User: The target is a synaptotagmin sequence from Euacanthomorphacea fish: CSRMFAFQEGKSERLGDICLSLRYVPTAGKLTVVVLEAKNLKKMDVGGLSDPYVKIHLMQNGKRLKKKKTSIKKNTLNPYYNESFSFEVPCEQIEVAVTVLDYDKIGKNDAIGKVLLGGTSTGTELRHWSDMLANPRRPIAQWHGLKPEDEVNALMSNKK
The starting design is a 64-residue minibinder: NYSDDDYEFYFFKYLNHIVIIQIDKKTGEIFGDFLSSKGGPEKRVPGSQIPDQFKEVEEEYKNQ

Backbone model:
Amino acid sequence: CSRMFAFQEGKSERLGDICLSLRYVPTAGKLTVVVLEAKNLKKMDVGGLSDPYVKIHLMQNGKRLKKKKTSIKKNTLNPYYNESFSFEVPCEQIEVAVTVLDYDKIGKNDAIGKVLLGGTSTGTELRHWSDMLANPRRPIAQWHGLKPEDEVNALMSNKK
Amino acid sequence: NYSDDDYEFYFFKYLNHIVIIQIDKKTGEIFGDFLSSKGGPEKRVPGSQIPDQFKEVEEEYKNQ
């Protein structure tokens, strides 16, 4: 019955996409994350377009080890960054949380969306992580659909 | 646009692809990786197969 297809996306909200490059050098224990760009970011209402930046948390066993941030791109829903961040990490039980935020200098920066990269992730995120590990020293780029921050945070707390 | 001890990397957008130019610092050898908008790495090619608009990167590196 074709009416069933109408319900498959009725509550879906598109938050935007982010393109990341991952590279791991096992002999040095070095992980490099490049934030290339984001596109079609959801507009935060009131006050025009967003001032997006990207925050990267290096996670191990649910514990935040390091934090890095991109520059802030003013008044755009399609920011281009091409900014790299390197971490010296053991390869096991590492995850990378990538959050796109709208900068607000008055107080709180609202998350536009988030992705989690790691061995226990799913979908394009898991494929990207697996491709990185299978291709040492080679940068592998992949687009990811941003997810609600709460949804991603629940995945991170679910690892015990 | 970033590097380690062994390689220099440049990232570009070209048509519907992300293009990664990789230069081996020891040999000067250049490779191109072309990644489609559909995801994942598509293909690595030797420098002789990289489109001419990207050869400027090679010349810039060699003239440092």
């Amino acid at each position: 019955c074709s009416r069933m297809f109408a319900f498959q996306e009725g509550k879906s909200e598109r938050l935007g996409d982010i393109c990341l490059s991952l590279r791991y050098v096992p002999t040095a224990g070095k992980l490099t994350v490049v934030v290339l760009e984001a596109k079609n970011l959801k507009k935060m209402d009131v006050g025009g377009l967003s001032d997006p930046y990207v925050k990267i948390h290096l996670m191990q066993n649910g514990k935040r080890l390091k934090k890095k941030k991109t520059s802030i791109k003013k008044n755009t829903l399609n920011p281009y960054y091409n900014e790299s961040f390197s971490f010296e990490v053991p390869c096991e039980q590492i995850e990378v949380a990538v959050t796109v935020l709208d900068y607000d200098k008055i107080g709180k920066n609202d998350a536009i969306g988030k992705v989690l990269l790691g061995g226990t992730s799913t979908g394009t995120e898991l494929r990207h992580w697996s491709d990185m590990l299978a291709n040492p020293r080679r940068p592998i780029a992949q687009w990811h659909g941003l997810k609600p921050e709460d949804e991603v945070n629940a995945l991170m707390s679910n690892k015990k | 646009n970033y590097s380690d001890d062994d390689y220099e990397f440049y990232f570009f957008k070209y048509l519907n692809h992300i293009v990664i130019i990789q230069i081996d610092k020891k040999t000067g050898e250049i490779f191109g990786d072309f990644l489609s908008s559909k995801g994942g790495p598509e293909k690595r090619v030797p420098g002789s197969q990289i489109p001419d608009q990207f050869k400027e990167v090679e010349e810039e590196y060699k003239n440092q």
Where is the site?

Reply: Mostly on target strands, including Ser21, Arg23, Val34, Leu36, Glu37, Asn82 and Ile140 to Trp143, with loop residues such as Arg138 and Pro139. All structures and outcomes here are model predictions, untested by experiment. Each mutant is compared with the template, the best design so far.

User: The starting binder has no reliable pose, so its contacts are unknown. Which direction does binding move with Asn1 to Val and Tyr2 to His, at its N-terminus?

Reply: Nowhere; predicted binding stays about flat. The pose remains uncertain, and the template is unchanged.

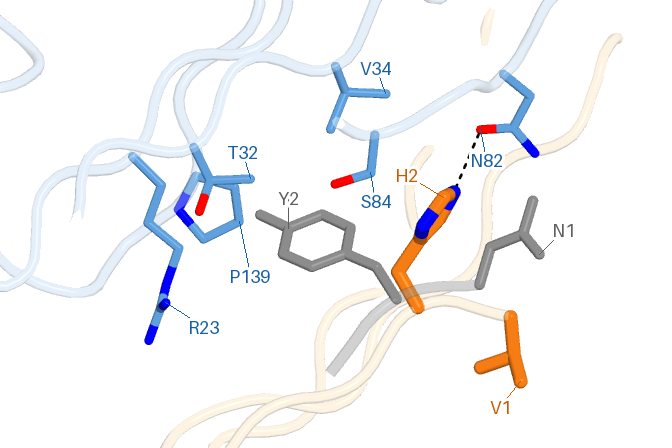
Asn1 to Val and Tyr2 to His near target Arg23, Val34 and Asn82, with old side chains gray, new ones orange and target residues blue. In every panel, a dashed line is a polar contact in that particular model; only those that persist from model to model count as bonds in the text.

User: Does Asp4 to Trp, in the first strand, reduce binding?

Reply: Yes, it reduces predicted binding. An acid becomes a bulky aromatic, but no dependable pose shows why that hurts.

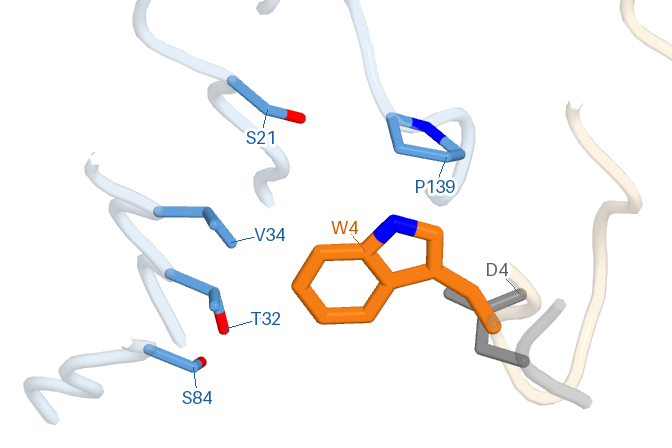
Asp4 to Trp near target Thr32 and Val34, with the old binder laid onto the new pose.

User: Does binding get worse or better with Phe11 to Val in the second strand and Pro41 to Lys in a loop?

Reply: Worse, most likely. The binder still finds no clear position, and neither mutation can be singled out.

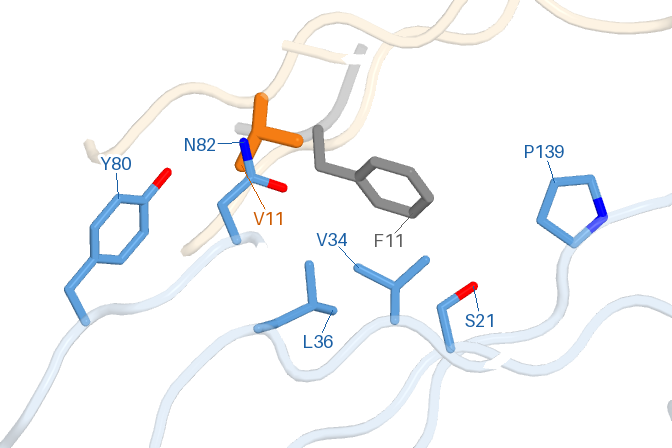
Phe11 to Val near target Ser21, Val34 and Leu36.

User: Will Phe9 to Ile and Ile20 to Met, in the second and third strands, let the binder engage more strongly?

Reply: No, less strongly, by prediction. Both positions stay hydrophobic but change shape, and the placement is too uncertain to explain the loss.

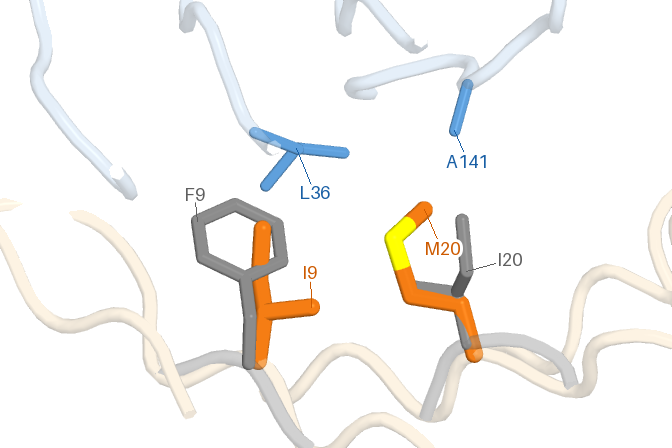
Phe9 to Ile and Ile20 to Met near target Leu36 and Ala141, with the old binder laid onto the new pose.

User: Which way does binding move with Phe9 to Met and, in a loop, Gly40 to Ser?

Reply: Downward in the model, again without a settled pose. Losing either the ring or glycine's flexibility could be responsible.

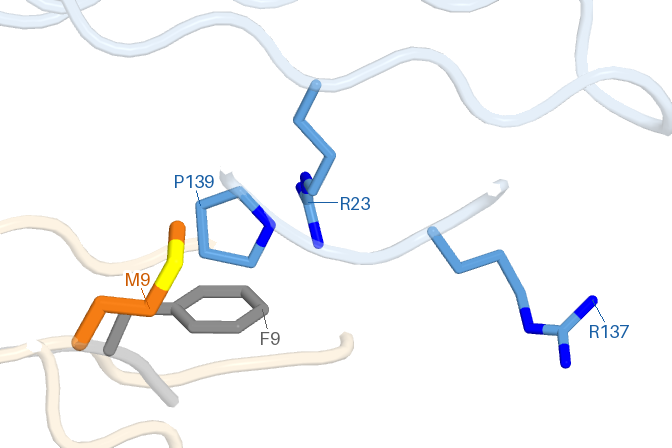
Phe9 to Met near target Arg23 and Pro139.

User: Does Ile20 to Glu reduce binding?

Reply: Yes, it is predicted to. A charge replaces a hydrophobic side chain, but there are no trustworthy contacts to interpret.

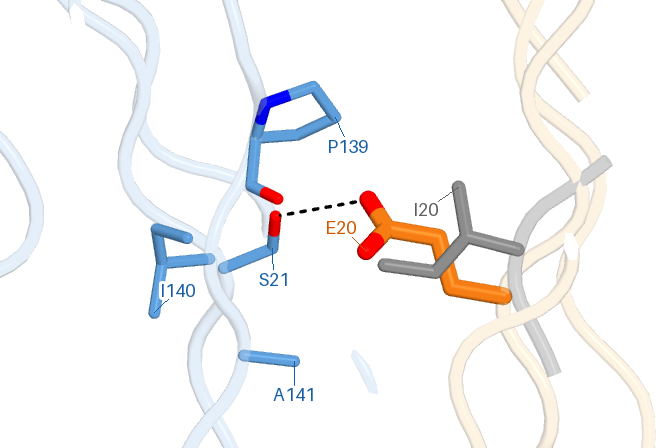
Ile20 to Glu near target Pro139, Ile140 and Ala141.

User: Is binding worse or better with Leu35 to Phe, in the fourth strand?

Reply: Better, most likely. A credible pose appears, with Phe35 against target Ile140 and Ala141. The ring may help anchor the binder on this nonpolar patch. This mutant becomes the template.

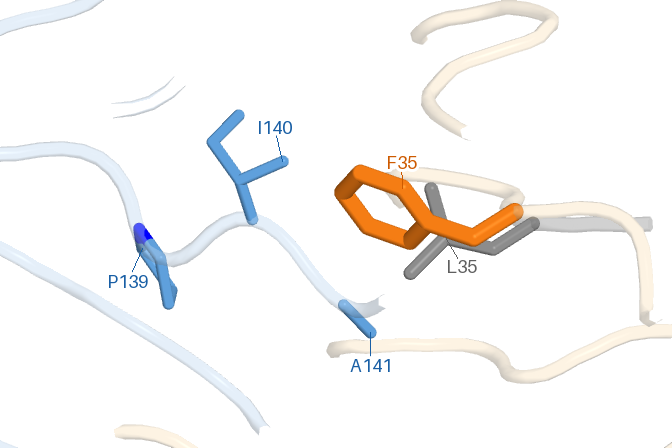
Leu35 to Phe near target Pro139, Ile140 and Ala141.

User: Binder Phe11 now rests on target Ser21, Val34 and Leu36, while loop residue Gly39 grazes target Arg127, Ala141 and Gln142. Will Phe11 to Gly with Gly39 to Thr strengthen engagement?

Reply: No, predicted engagement is far weaker, and the pose dissolves. Removing the ring plausibly uncovers a hydrophobic patch, though threonine could also strain the loop.

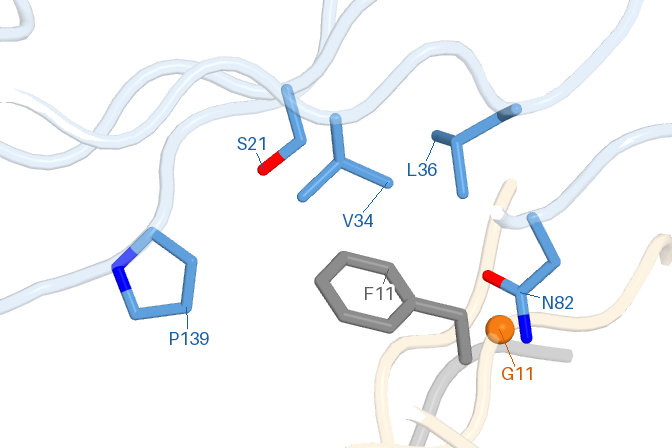
Phe11 to Gly near target Ser21, Val34 and Leu36.

User: Binder Phe9 lies against target Arg23 and Pro139, and Arg44, in the fifth strand, presses against the like-charged target Arg138. Where does binding go with Phe9 to Leu and Arg44 to Gln?

Reply: Downward, by prediction, and the pose becomes unreliable. Any relief of repulsion may be outweighed by losing a flat ring, which suits arginine and proline surfaces.

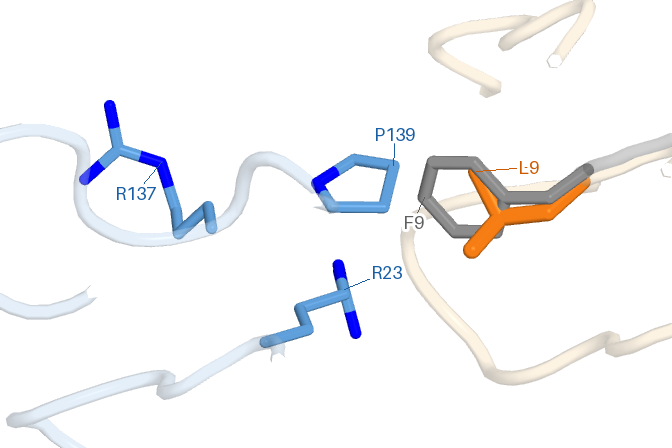
Phe9 to Leu near target Arg23 and Pro139.

User: Binder Phe31, in the fourth strand, has no lasting target contact, and Pro41 only brushes target Asp131 and Ile140. Do Phe31 to Glu and Pro41 to Lys reduce binding?

Reply: No, they increase predicted binding, and both join the template. Neither new residue touches the target consistently, though binder Tyr2 gains contact with target Arg23. The benefit may be indirect.

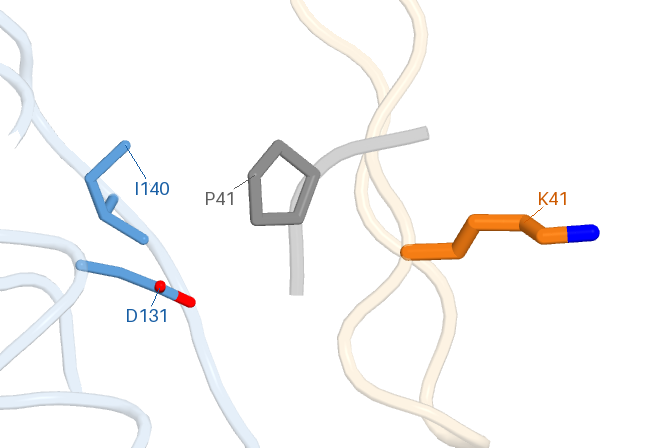
Pro41 to Lys near target Asp131 and Ile140.

User: Binder Phe35 covers target Ile140 and Ala141. Is binding worse or better with Phe35 to Ile?

Reply: Worse, most likely. Ile35 keeps only target Ala141, perhaps because its branched shape reaches less far. New hydrogen bonds from binder Asn1 and Phe11's backbone to target Asn82 do not compensate.

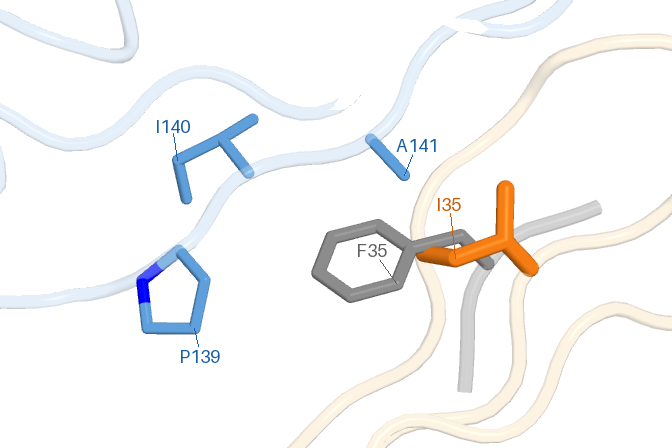
Phe35 to Ile near target Ile140 and Ala141.

User: Binder Asn1 skims target Asn82 and Ser84, and Phe9 still meets target Arg23 and Pro139. Will Asn1 to Gln with Phe9 to Ile strengthen engagement?

Reply: No, the model expects it to weaken. Gln1 makes the same glancing contacts, while Ile9 keeps target Pro139 but loses Arg23. That suggests the ring matters, although the mutations are not separated.

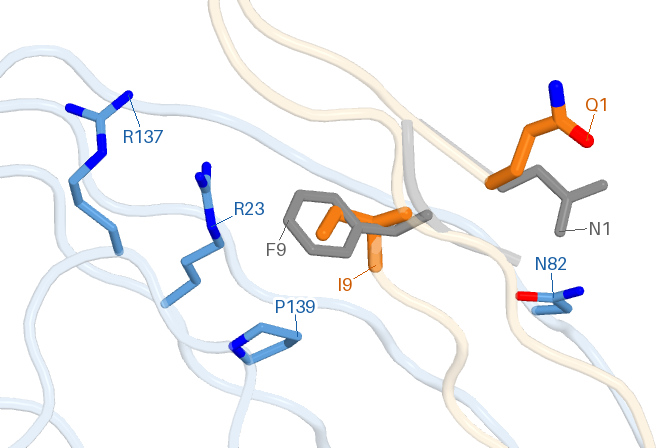
Phe9 to Ile and Asn1 to Gln near target Arg23, Asn82 and Pro139.

User: Binder Asp4 forms a salt bridge with target Arg23, and Gly40 lightly touches target Gln142. Which direction does binding move with Asp4 to Asn and Gly40 to Pro?

Reply: Sharply downward in the prediction, leaving no clear pose. Asparagine lacks the bridging charge and proline restricts the loop; either could be the cause.

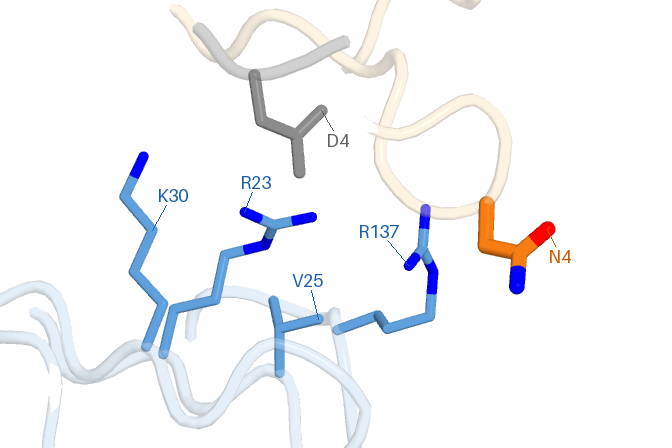
Asp4 to Asn near target Arg23, with the mutant laid onto the template's pose.

User: Binder Phe35 sits on target Ile140 and Ala141, while Pro51, in the helix, makes no regular target contact. Do Phe35 to Leu and Pro51 to Glu reduce binding?

Reply: No, predicted binding rises greatly, making this the template. Leu35 lies against target Ala141, Gln142 and Trp143, while Glu51 stays off the interface. Binder Ile18 moves from target Cys19 to Leu36 and Glu37, and Phe11's backbone hydrogen-bonds to target Asn82. Binder Tyr2 and Ile20 lose their packing with target Ser84 and Pro139, respectively. The binder seems to reseat itself. Leucine was also in the starting design, so it cannot take the credit alone.

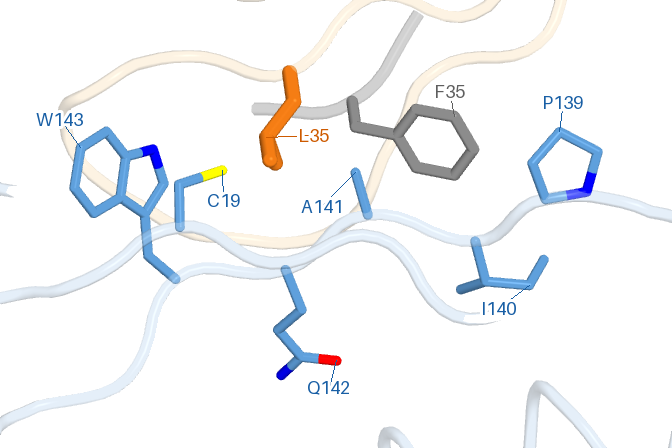
Phe35 to Leu near target Ile140, Ala141, Gln142 and Trp143.

User: Binder Lys13, in the second strand, lies along target Glu37 and forms a salt bridge with it; Leu35 spans target Ala141 to Trp143. Is binding worse or better with Lys13 to Pro and Leu35 to Phe?

Reply: Much worse, most likely, with no dependable pose. Proline removes the charge and tends to disrupt strands, and phenylalanine may not suit the shifted interface.

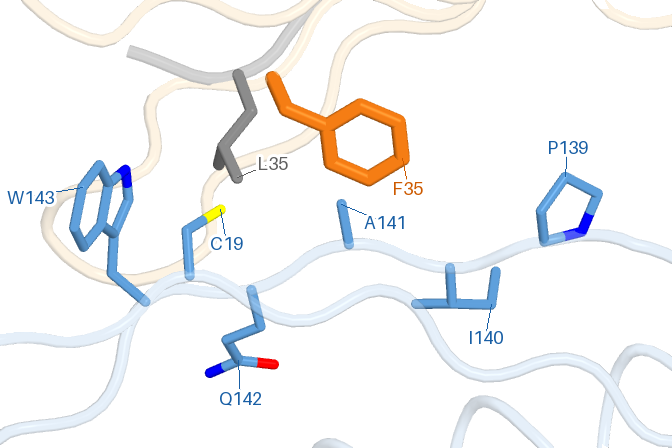
Leu35 to Phe near target Ala141, Gln142 and Trp143, with the mutant laid onto the template's pose.

User: Binder Phe11 covers target Ser21, Val34 and Leu36, its backbone bonded to target Asn82. Will Phe11 to Tyr let it engage more strongly?

Reply: No, less strongly, by prediction. Tyr11 keeps those contacts and adds a hydrogen bond to target Ser21, while binder Lys13 gains target Tyr80. The contacts do not explain the loss; burying the hydroxyl may cost more than its bond returns.

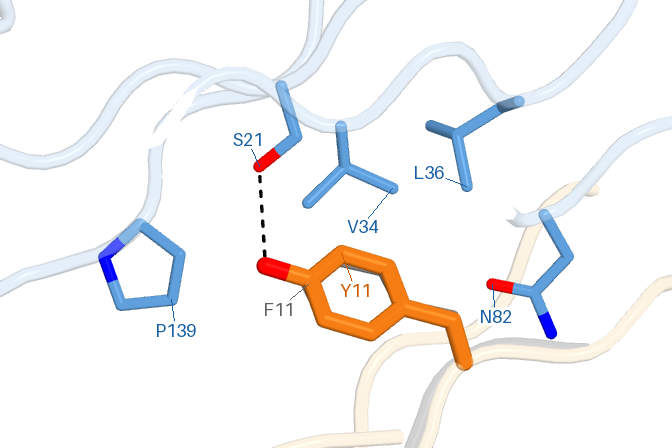
Phe11 to Tyr near target Ser21, Val34, Leu36 and Asn82.

User: Binder Ile20 now just grazes target Pro139 and Ala141. Which way does binding move with Ile20 to Glu on this template?

Reply: Upward in the model, so it is carried forward. Glu20 only brushes target Pro139, while binder Asn1 gains hydrogen bonds to target Asn82. This mutation hurt the starting design, so its value depends on context. With little packing left to lose, an acid may now suit the nearby target arginines.

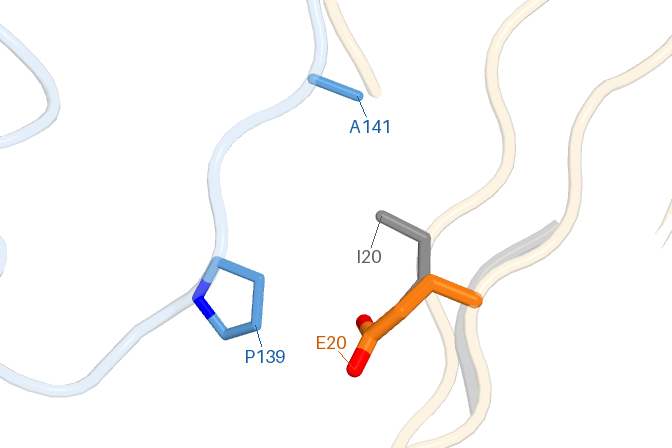
Ile20 to Glu near target Pro139 and Ala141.

User: Binder Leu35 contacts target Ala141, Gln142 and Trp143. Does Leu35 to Tyr reduce binding?

Reply: Yes, predicted binding falls steeply. Tyr35 retains only target Ala141, and binder Glu42 loses its packing on target Ile140 and Ala141 and its hydrogen bond to the latter's backbone. The larger, polar-tipped ring probably fits this pose poorly.

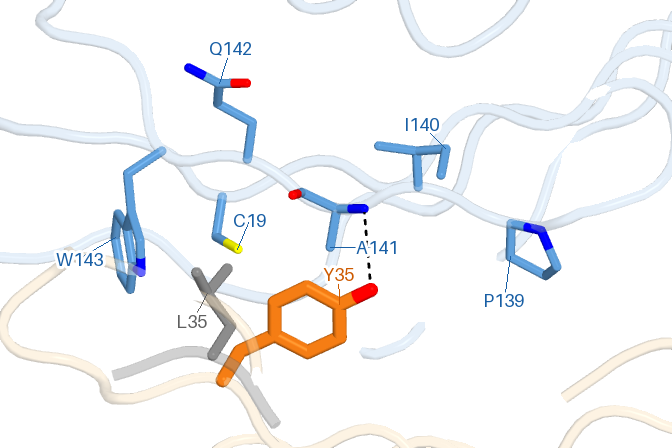
Leu35 to Tyr near target Ile140, Ala141, Gln142 and Trp143.

User: Which design is best overall?

Reply: The current template: NYSDDDYEFYFFKYLNHIVEIQIDKKTGEIEGDFLSSKGGKEKRVPGSQIEDQFKEVEEEYKNQ
It differs from the start by Ile20 to Glu, Phe31 to Glu, Pro41 to Lys and Pro51 to Glu. Its predicted binding is far better, with a confidently modelled interface.

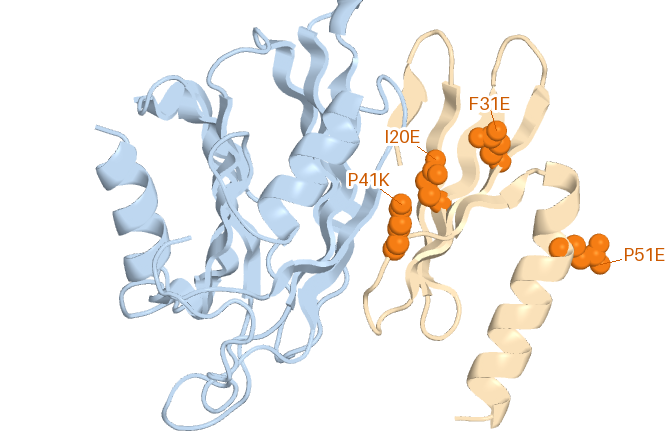
The whole final complex, with the target pale blue, the binder pale orange and side chains that differ from the start as orange spheres.

User: What does this target want from a binder?

Reply: The predictions favor a nonpolar center. Binder Phe11 covers target Ser21, Val34 and Leu36, Ile18 meets target Leu36 and Glu37, and Leu35 lies along target Ala141 to Trp143. The aromatic rings of binder Tyr2 and Phe9 flank target Arg23. Every mutant replacing Phe9 fares worse, though each carries a second mutation.

Around that center, they favor complementary charges: binder Asp4 with target Arg23, Lys13 with target Glu37, and Glu31, in the final model, with target Arg138. Hydrogen bonds link binder Asn1 and Phe11 to target Asn82, Ser36 to target Trp143, Ser37 to target Lys39, and Glu42 to target Ala141, largely through backbone atoms.

The predictions argue against tyrosine at binder positions 11 and 35, and isoleucine at 35. On evidence from paired mutations only, they also disfavor shrinking Phe11, neutralizing Asp4, and proline at 13 or 40. Positions 20 and 35 show that the preferred side chain can depend on the rest of the binder.